# Tuning a nanobody against a Rhodococcus SnoaL-like protein

The target, a SnoaL-like domain-containing protein from an unclassified Rhodococcus: MMTVPSSVTRLEAAINSHNAEEIAACFSLDYVSEVPQYPVRNFIGRETVERNWTKLLARTPDLRARVLRSAINGGEVWSEWEMEGSTTDGAPAVIAGPVIWRTDADGLISWARFYLDPVTSDPTPLP

The starting nanobody (VHH), numbered sequentially along its chain rather than by an antibody scheme: DVQLVESGGGLVQPGGSLRLSCAASESISSKDFLAWYRQGPGEQRELVAVILDNITPIYADSVKGRFTISRDNAKNMVYLLMSNLRPEDTAVYYCNRYNKSPWGQGTQVTVSS

Predicted complex (target, then binder):
Amino acid sequence: MMTVPSSVTRLEAAINSHNAEEIAACFSLDYVSEVPQYPVRNFIGRETVERNWTKLLARTPDLRARVLRSAINGGEVWSEWEMEGSTTDGAPAVIAGPVIWRTDADGLISWARFYLDPVTSDPTPLP
Amino acid sequence: DVQLVESGGGLVQPGGSLRLSCAASESISSKDFLAWYRQGPGEQRELVAVILDNITPIYADSVKGRFTISRDNAKNMVYLLMSNLRPEDTAVYYCNRYNKSPWGQGTQVTVSS
């Protein structure tokens, strides 16, 4: 019994290699990306994965990612992520949230719902 | 197996509009992605639009803002409304369940002055 789905460990390792081409290789050619909190960011295609991660890695060259937990539900892979680093001007950068995806027959991510969002470095406490 | 039959293609001038239809032989699960692909002369088939029941439709950059995909589960239909058509949109258009076979015959769209 796998404790962490292989698509999750593969993407985590690819992000931590800081290689956008390796990150994009975790995704299918016709990958469908959904960003429910910001639907204007939805896209199709592995090429856009590579472009987007190239930009993110350039802005945060020390970015490290880790998966806190994962699960499989009805053929969907759920994972909770935390990514930390610094922007090139020295400000802290933290991105966190769950991601839900499906894989194709080759084990590549073919569709994902990304709920990753920047974490405010100085949040106001709830009352 | 669900059979998907495309129709609505034709000859249209640049800037024109067409509405493609896709009839499914039986109910399609709300969890299935429904998609339009196209294949131009000598080219590989490419995904241009995809829709899930509960999600905003998603488009390839080449058609974003010009094409609209929709689905009507009660009628087992998927549609592609194409507007502001360009010569590079000339292709055979296919409807399919995303990443699934088999492919139908497709419907030819030709954009020519």

The site on the target comprises strand residues V32, S33, E34, R102, D104, S110, W111 and R113, loop residues S28, L29, D30, N42, F43 and I44, and helical R51. It mixes hydrophobic side chains with charges of both signs, and the nanobody meets it with all three CDRs and part of its framework.

Every structure and effect described here is a prediction, with no binding measurements behind it. Each trial makes one change to the template, the best design up to that point, and is compared with it.

## Trial 1: I58N

Applied to this binder, I58N is predicted to be strongly detrimental to binding. In the starting design, this CDR2 isoleucine lies against the target's V32, N42, F43 and I44. With asparagine, the binder cannot be placed reliably, probably because an amide is a poor partner for that largely hydrophobic patch.

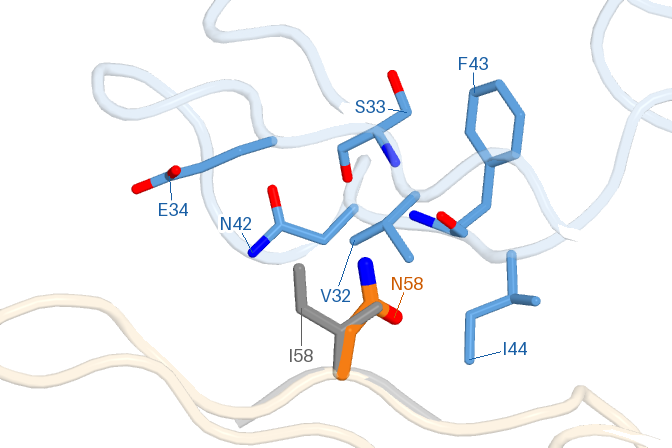
I58N laid onto the earlier pose near V32, N42, F43 and I44, with the old side chain gray, the new one orange and target residues blue. These views use one predicted model apiece and draw its polar contacts as dashes; the description keeps to bonds found in a majority of the models.

## Trial 2: K31L

The expected effect of K31L on affinity is detrimental. The CDR1 lysine only grazes the target's R102, yet the leucine variant has no dependable pose. So slight a contact does not explain the loss.

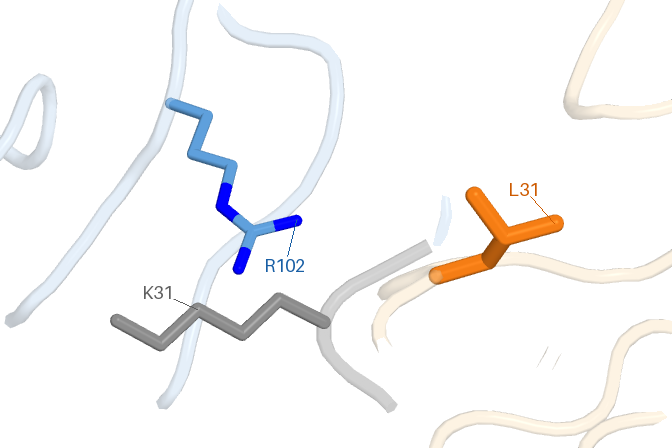
K31L laid onto the earlier pose, beside the target's R102.

## Trial 3: I58L

Carrying I58L, the binder forms a weaker predicted interaction than the template. Leucine still meets the target's N42, F43 and I44, but leaves V32, and the pose shifts. The binder's Y98 gives up target V32 and its hydrogen bond to the D30 backbone, touching R102 instead, while binder L52 replaces I55 against target E34. Since the two side chains are isomers, shape seems to matter as well as hydrophobicity.

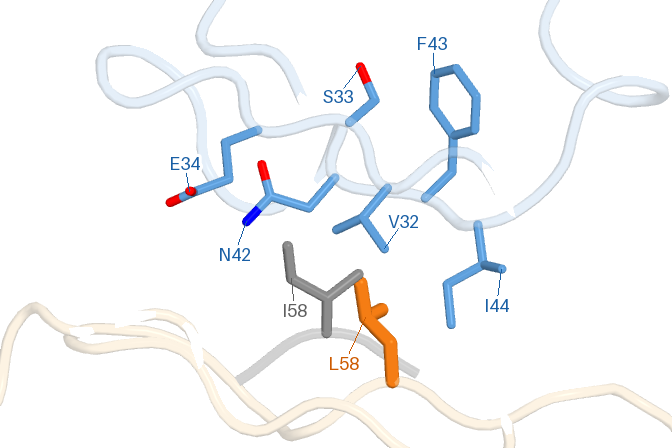
I58L with the target's V32, N42, F43 and I44.

## Trial 4: F33V

Predicted affinity following F33V turns out much lower. The CDR1 phenylalanine rests against the target's W111, and with valine no convincing binding mode emerges. Losing that aromatic pairing is the likely cause.

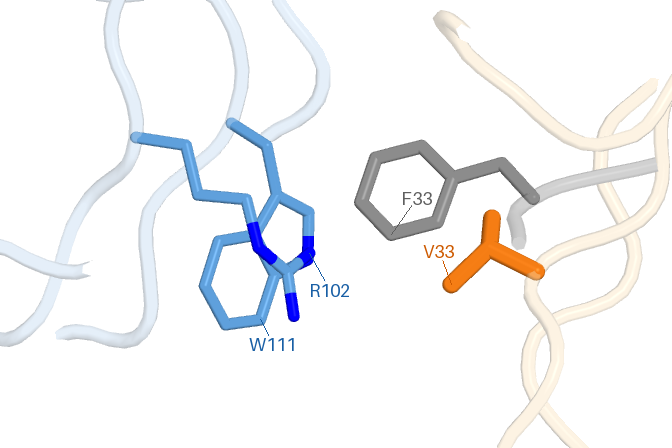
F33V with the target's R102 and W111.

## Trial 5: Y98H

Y98H is predicted to benefit binding, and becomes the template. The CDR3 tyrosine hydrogen-bonds to the backbone of the target's D30 and S110 and touches V32. Histidine keeps the D30 bond and the V32 contact, and now simply rests against S110. Meanwhile, the binder's framework Y37 gains a hydrogen bond and close contact with D30. The smaller ring may let the binder settle more closely around this aspartate.

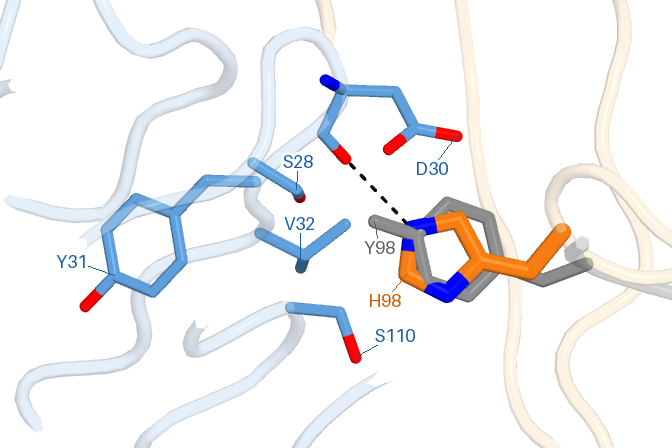
Y98H with the target's D30, V32 and S110.

## Trial 6: D53P

No effect on affinity is expected from D53P. Neither aspartate nor proline at this CDR2 position makes lasting contact with the target, and the binder's A60 merely takes over from V50 against target I44. The template keeps D53.

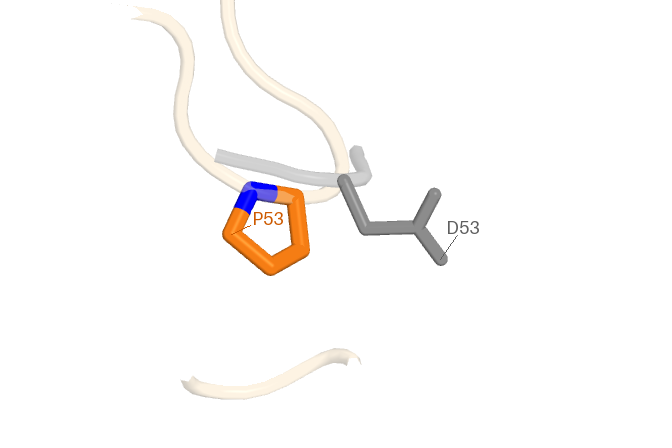
D53P, with no target residue close enough to be drawn.

## Trial 7: I58F

With I58F, the modelled interaction is far weaker than the template's. Isoleucine here sits against the target's N42, F43 and I44, whereas the phenylalanine variant finds no reliable pose. The ring is hydrophobic, but presumably too bulky or too flat for the space.

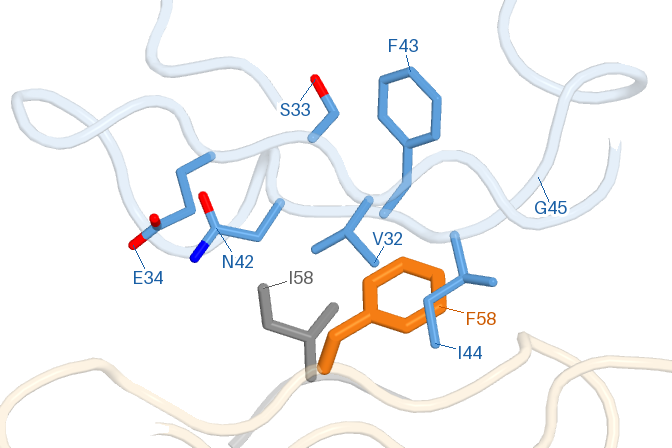
I58F laid onto the earlier pose near the target's N42, F43 and I44.

## Trial 8: I58D

Computed affinity after I58D is much lower. The isoleucine's fit against the target's N42, F43 and I44 gives way to an uncertain placement of the whole binder. Burying a carboxylate there would probably mean stripping its water with no positive charge to compensate.

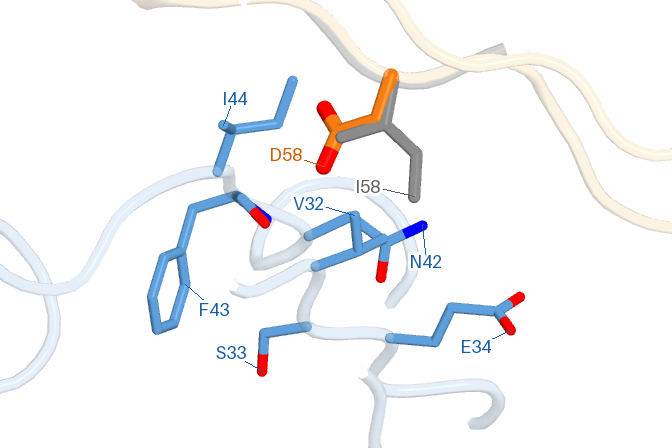
I58D laid onto the earlier pose near the target's N42, F43 and I44.

## Trial 9: I58T

In this binder, I58T is predicted to be detrimental. Threonine retains the contacts with the target's N42, F43 and I44, so the contacts alone do not explain the drop. It branches at the beta carbon like isoleucine, which may preserve the fit, but its hydroxyl probably suits the patch less well than a hydrocarbon does.

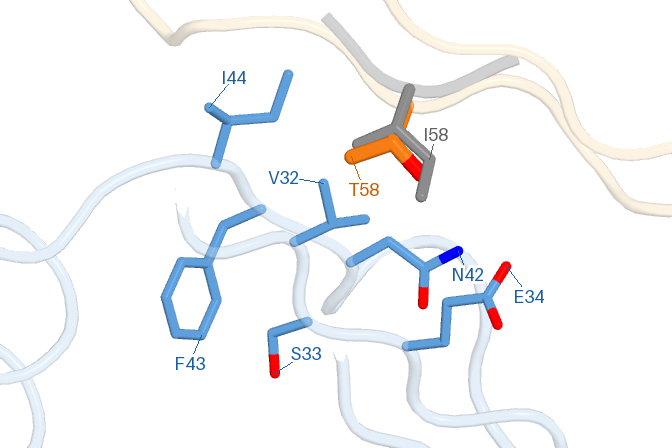
I58T with the target's N42, F43 and I44.

## Trial 10: I58G

The predicted effect of I58G on affinity is strongly detrimental. Where isoleucine covers the target's N42, F43 and I44, glycine only brushes I44. The binder's A60 picks up I44, but its Y37 loses close contact with target D30. Removing the side chain likely leaves a gap that the neighbours cannot fill.

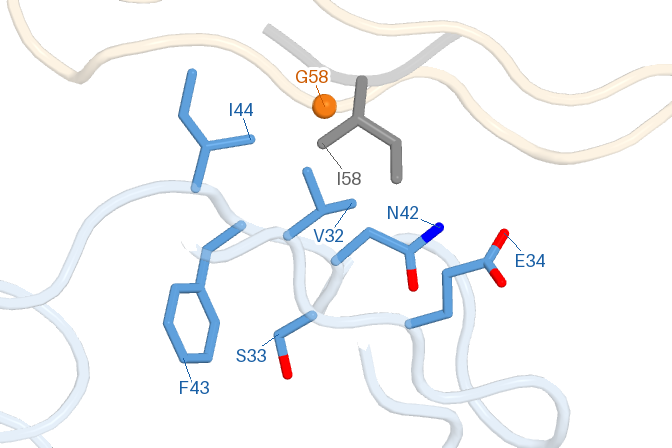
I58G with the target's N42, F43 and I44.

## Trial 11: I55P

Carrying I55P, the binder is predicted to engage the target more strongly, and this becomes the template. The CDR2 isoleucine only skims the target's E34, and proline has no persistent contact at all. Next door, however, the binder's N54 gains a hydrogen bond to E34, while its F33 loses a contact with target V32. Proline restricts the backbone, so it may help by holding N54 toward the glutamate.

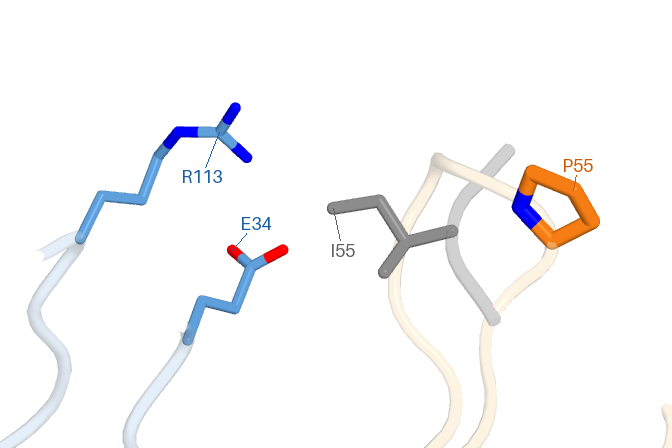
I55P with the target's E34 and R113.

## Trial 12: P57T

Predicted affinity following P57T is essentially unchanged. Although this CDR2 position neighbours the binder's I58, neither proline nor threonine engages the target steadily, which fits its tolerance of the change. The template keeps P57.

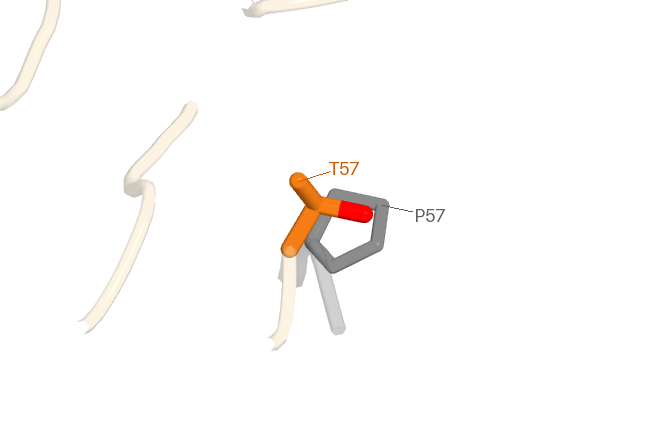
P57T, with no target residue near enough to be shown.

## Trial 13: I58V

I58V is predicted to be neutral for binding. Valine keeps the contacts with the target's N42, F43 and I44 and also reaches V32. It alone among the replacements shares both isoleucine's beta branch and its purely hydrocarbon character, which suggests that the patch needs the two together. The template retains I58.

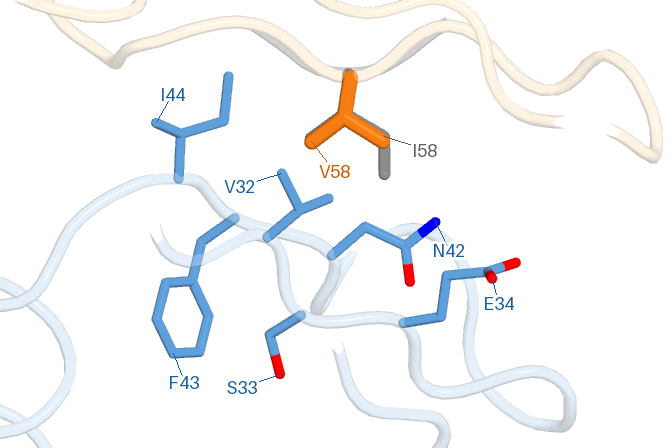
I58V with the target's V32, N42, F43 and I44.

## Trial 14: N54E

The effect expected of N54E on affinity is unfavorable. The CDR2 asparagine hydrogen-bonds to the target's E34, whereas glutamate puts a second negative charge beside it. The binder's F33 regains target V32, but that apparently cannot offset the lost bond and the likely repulsion.

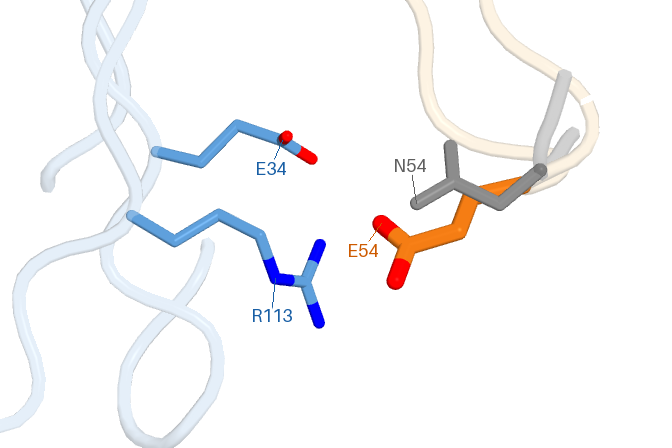
N54E with the target's E34 and R113.

## Trial 15: N54V

With N54V, the computed interaction is weaker than the template's. Valine has no side-chain donor to replace the hydrogen bond to the target's E34, and makes only glancing contact with it. Since an uncharged replacement also loses ground, the bond itself appears to be worth having.

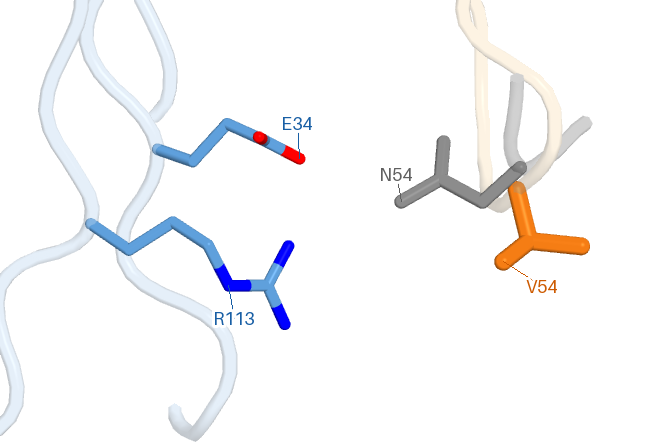
N54V with the target's E34 and R113.

## Trial 16: F33V

Predicted affinity after F33V, now made on the I55P/Y98H template, is again much lower. Phenylalanine lies against the target's W111, while valine holds no steady contact with the target. The gains elsewhere evidently do not make the ring dispensable.

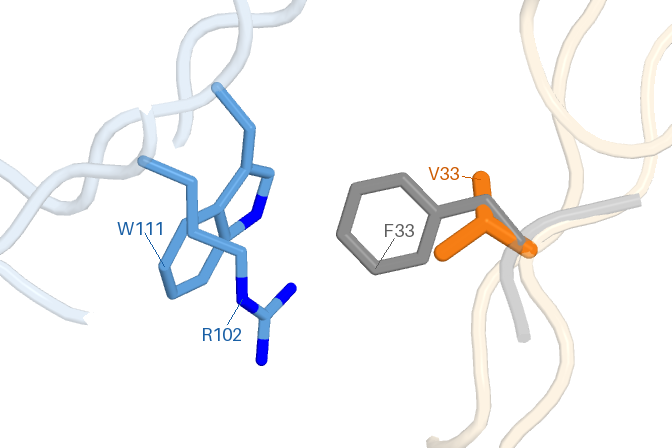
F33V on the later template, with the target's R102 and W111.

## Trial 17: F33A

Applied to this binder, F33A is predicted to impair binding. Alanine gives up the contact with the target's W111, and the binder's N54 loses its hydrogen bond to target E34. The penalty is milder than for valine, so side-chain size alone cannot account for the results, and the contacts do not explain the difference.

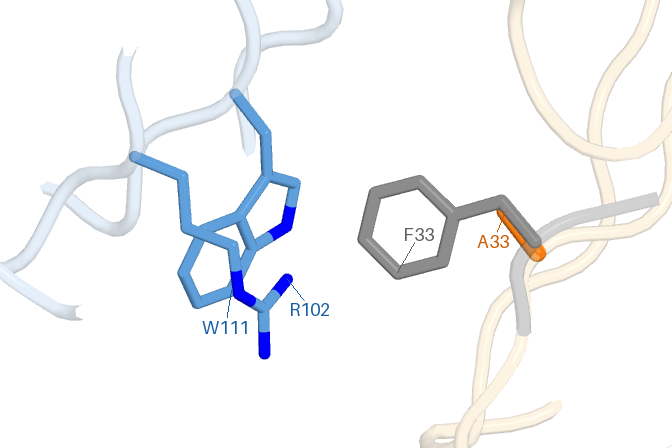
F33A with the target's R102 and W111.

## Trial 18: K100S

The expected effect of K100S on affinity is beneficial, and it joins the template. Neither lysine nor serine at this CDR3 position stays in touch with the target. The adjacent binder residue N99, however, now hydrogen-bonds to the target's D30 and rests against S110. The benefit looks indirect, with the smaller side chain perhaps letting the loop bring N99 into place.

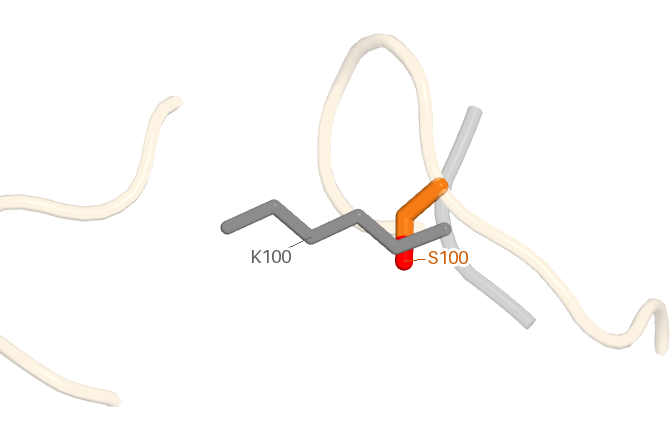
K100S, with no target residue within drawing range.

## Trial 19: F33Y

Carrying F33Y, the binder forms a far weaker predicted interaction than the template. Phenylalanine lies against the target's R102 and W111. Tyrosine leaves R102, and both touches and hydrogen-bonds to E34 and W111. Elsewhere, binder L52 loses its contact with target E34, binder N54 its bond to E34, and binder N99 its bond to target D30. The hydroxyl seems to compete for E34 and unsettle the interface, so its new bonds cost more than they return.

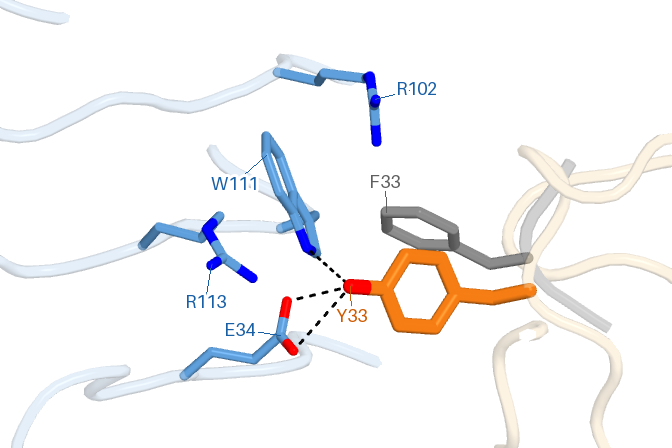
F33Y with the target's E34, R102 and W111.

## The final design

The best design carries I55P/Y98H/K100S. It is predicted to bind far better than the starting nanobody, and its interface is modelled with confidence.

Its sequence: DVQLVESGGGLVQPGGSLRLSCAASESISSKDFLAWYRQGPGEQRELVAVILDNPTPIYADSVKGRFTISRDNAKNMVYLLMSNLRPEDTAVYYCNRHNSSPWGQGTQVTVSS

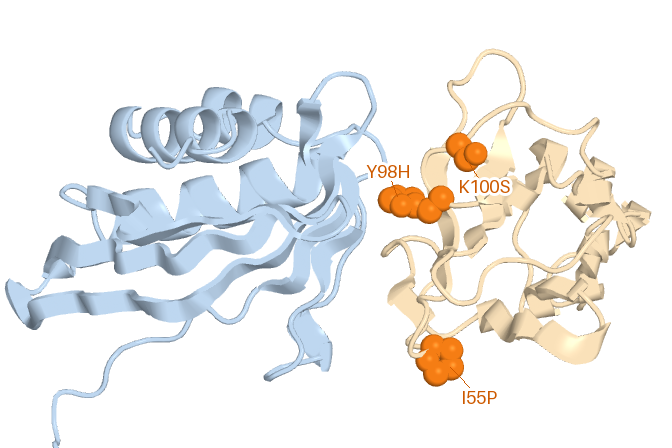
The final complex, with the target pale blue, the binder pale orange and the side chains that differ from the start as orange spheres.

## What this target wants

The predictions favor two well-fitted hydrophobic anchors on the binder. Position 58 needs a beta-branched hydrocarbon, isoleucine or valine, against the target's N42, F43 and I44. Position 33 does best with phenylalanine against the target's R102 and W111.

Around these, they favor neutral hydrogen-bond donors facing the target's acidic residues. Binder N54 serves target E34, while binder Y37 and N99 bond to target D30 and binder H98 to its backbone. Proline at binder position 55 and serine at 100 appear to help by positioning their neighbours.

The modelled interface also has binder L47 against target D30 and I44, V50 against target V32, L52 against target E34, and a salt bridge from binder D61 to target R51, though no trial tests these binder positions.

The predictions argue against leucine, glycine, phenylalanine or polar residues at binder position 58, valine, alanine or tyrosine at 33, and leucine at 31. At 54, they disfavor giving up the hydrogen-bond donor, whether for a hydrophobic side chain or for a negative charge beside the target's E34.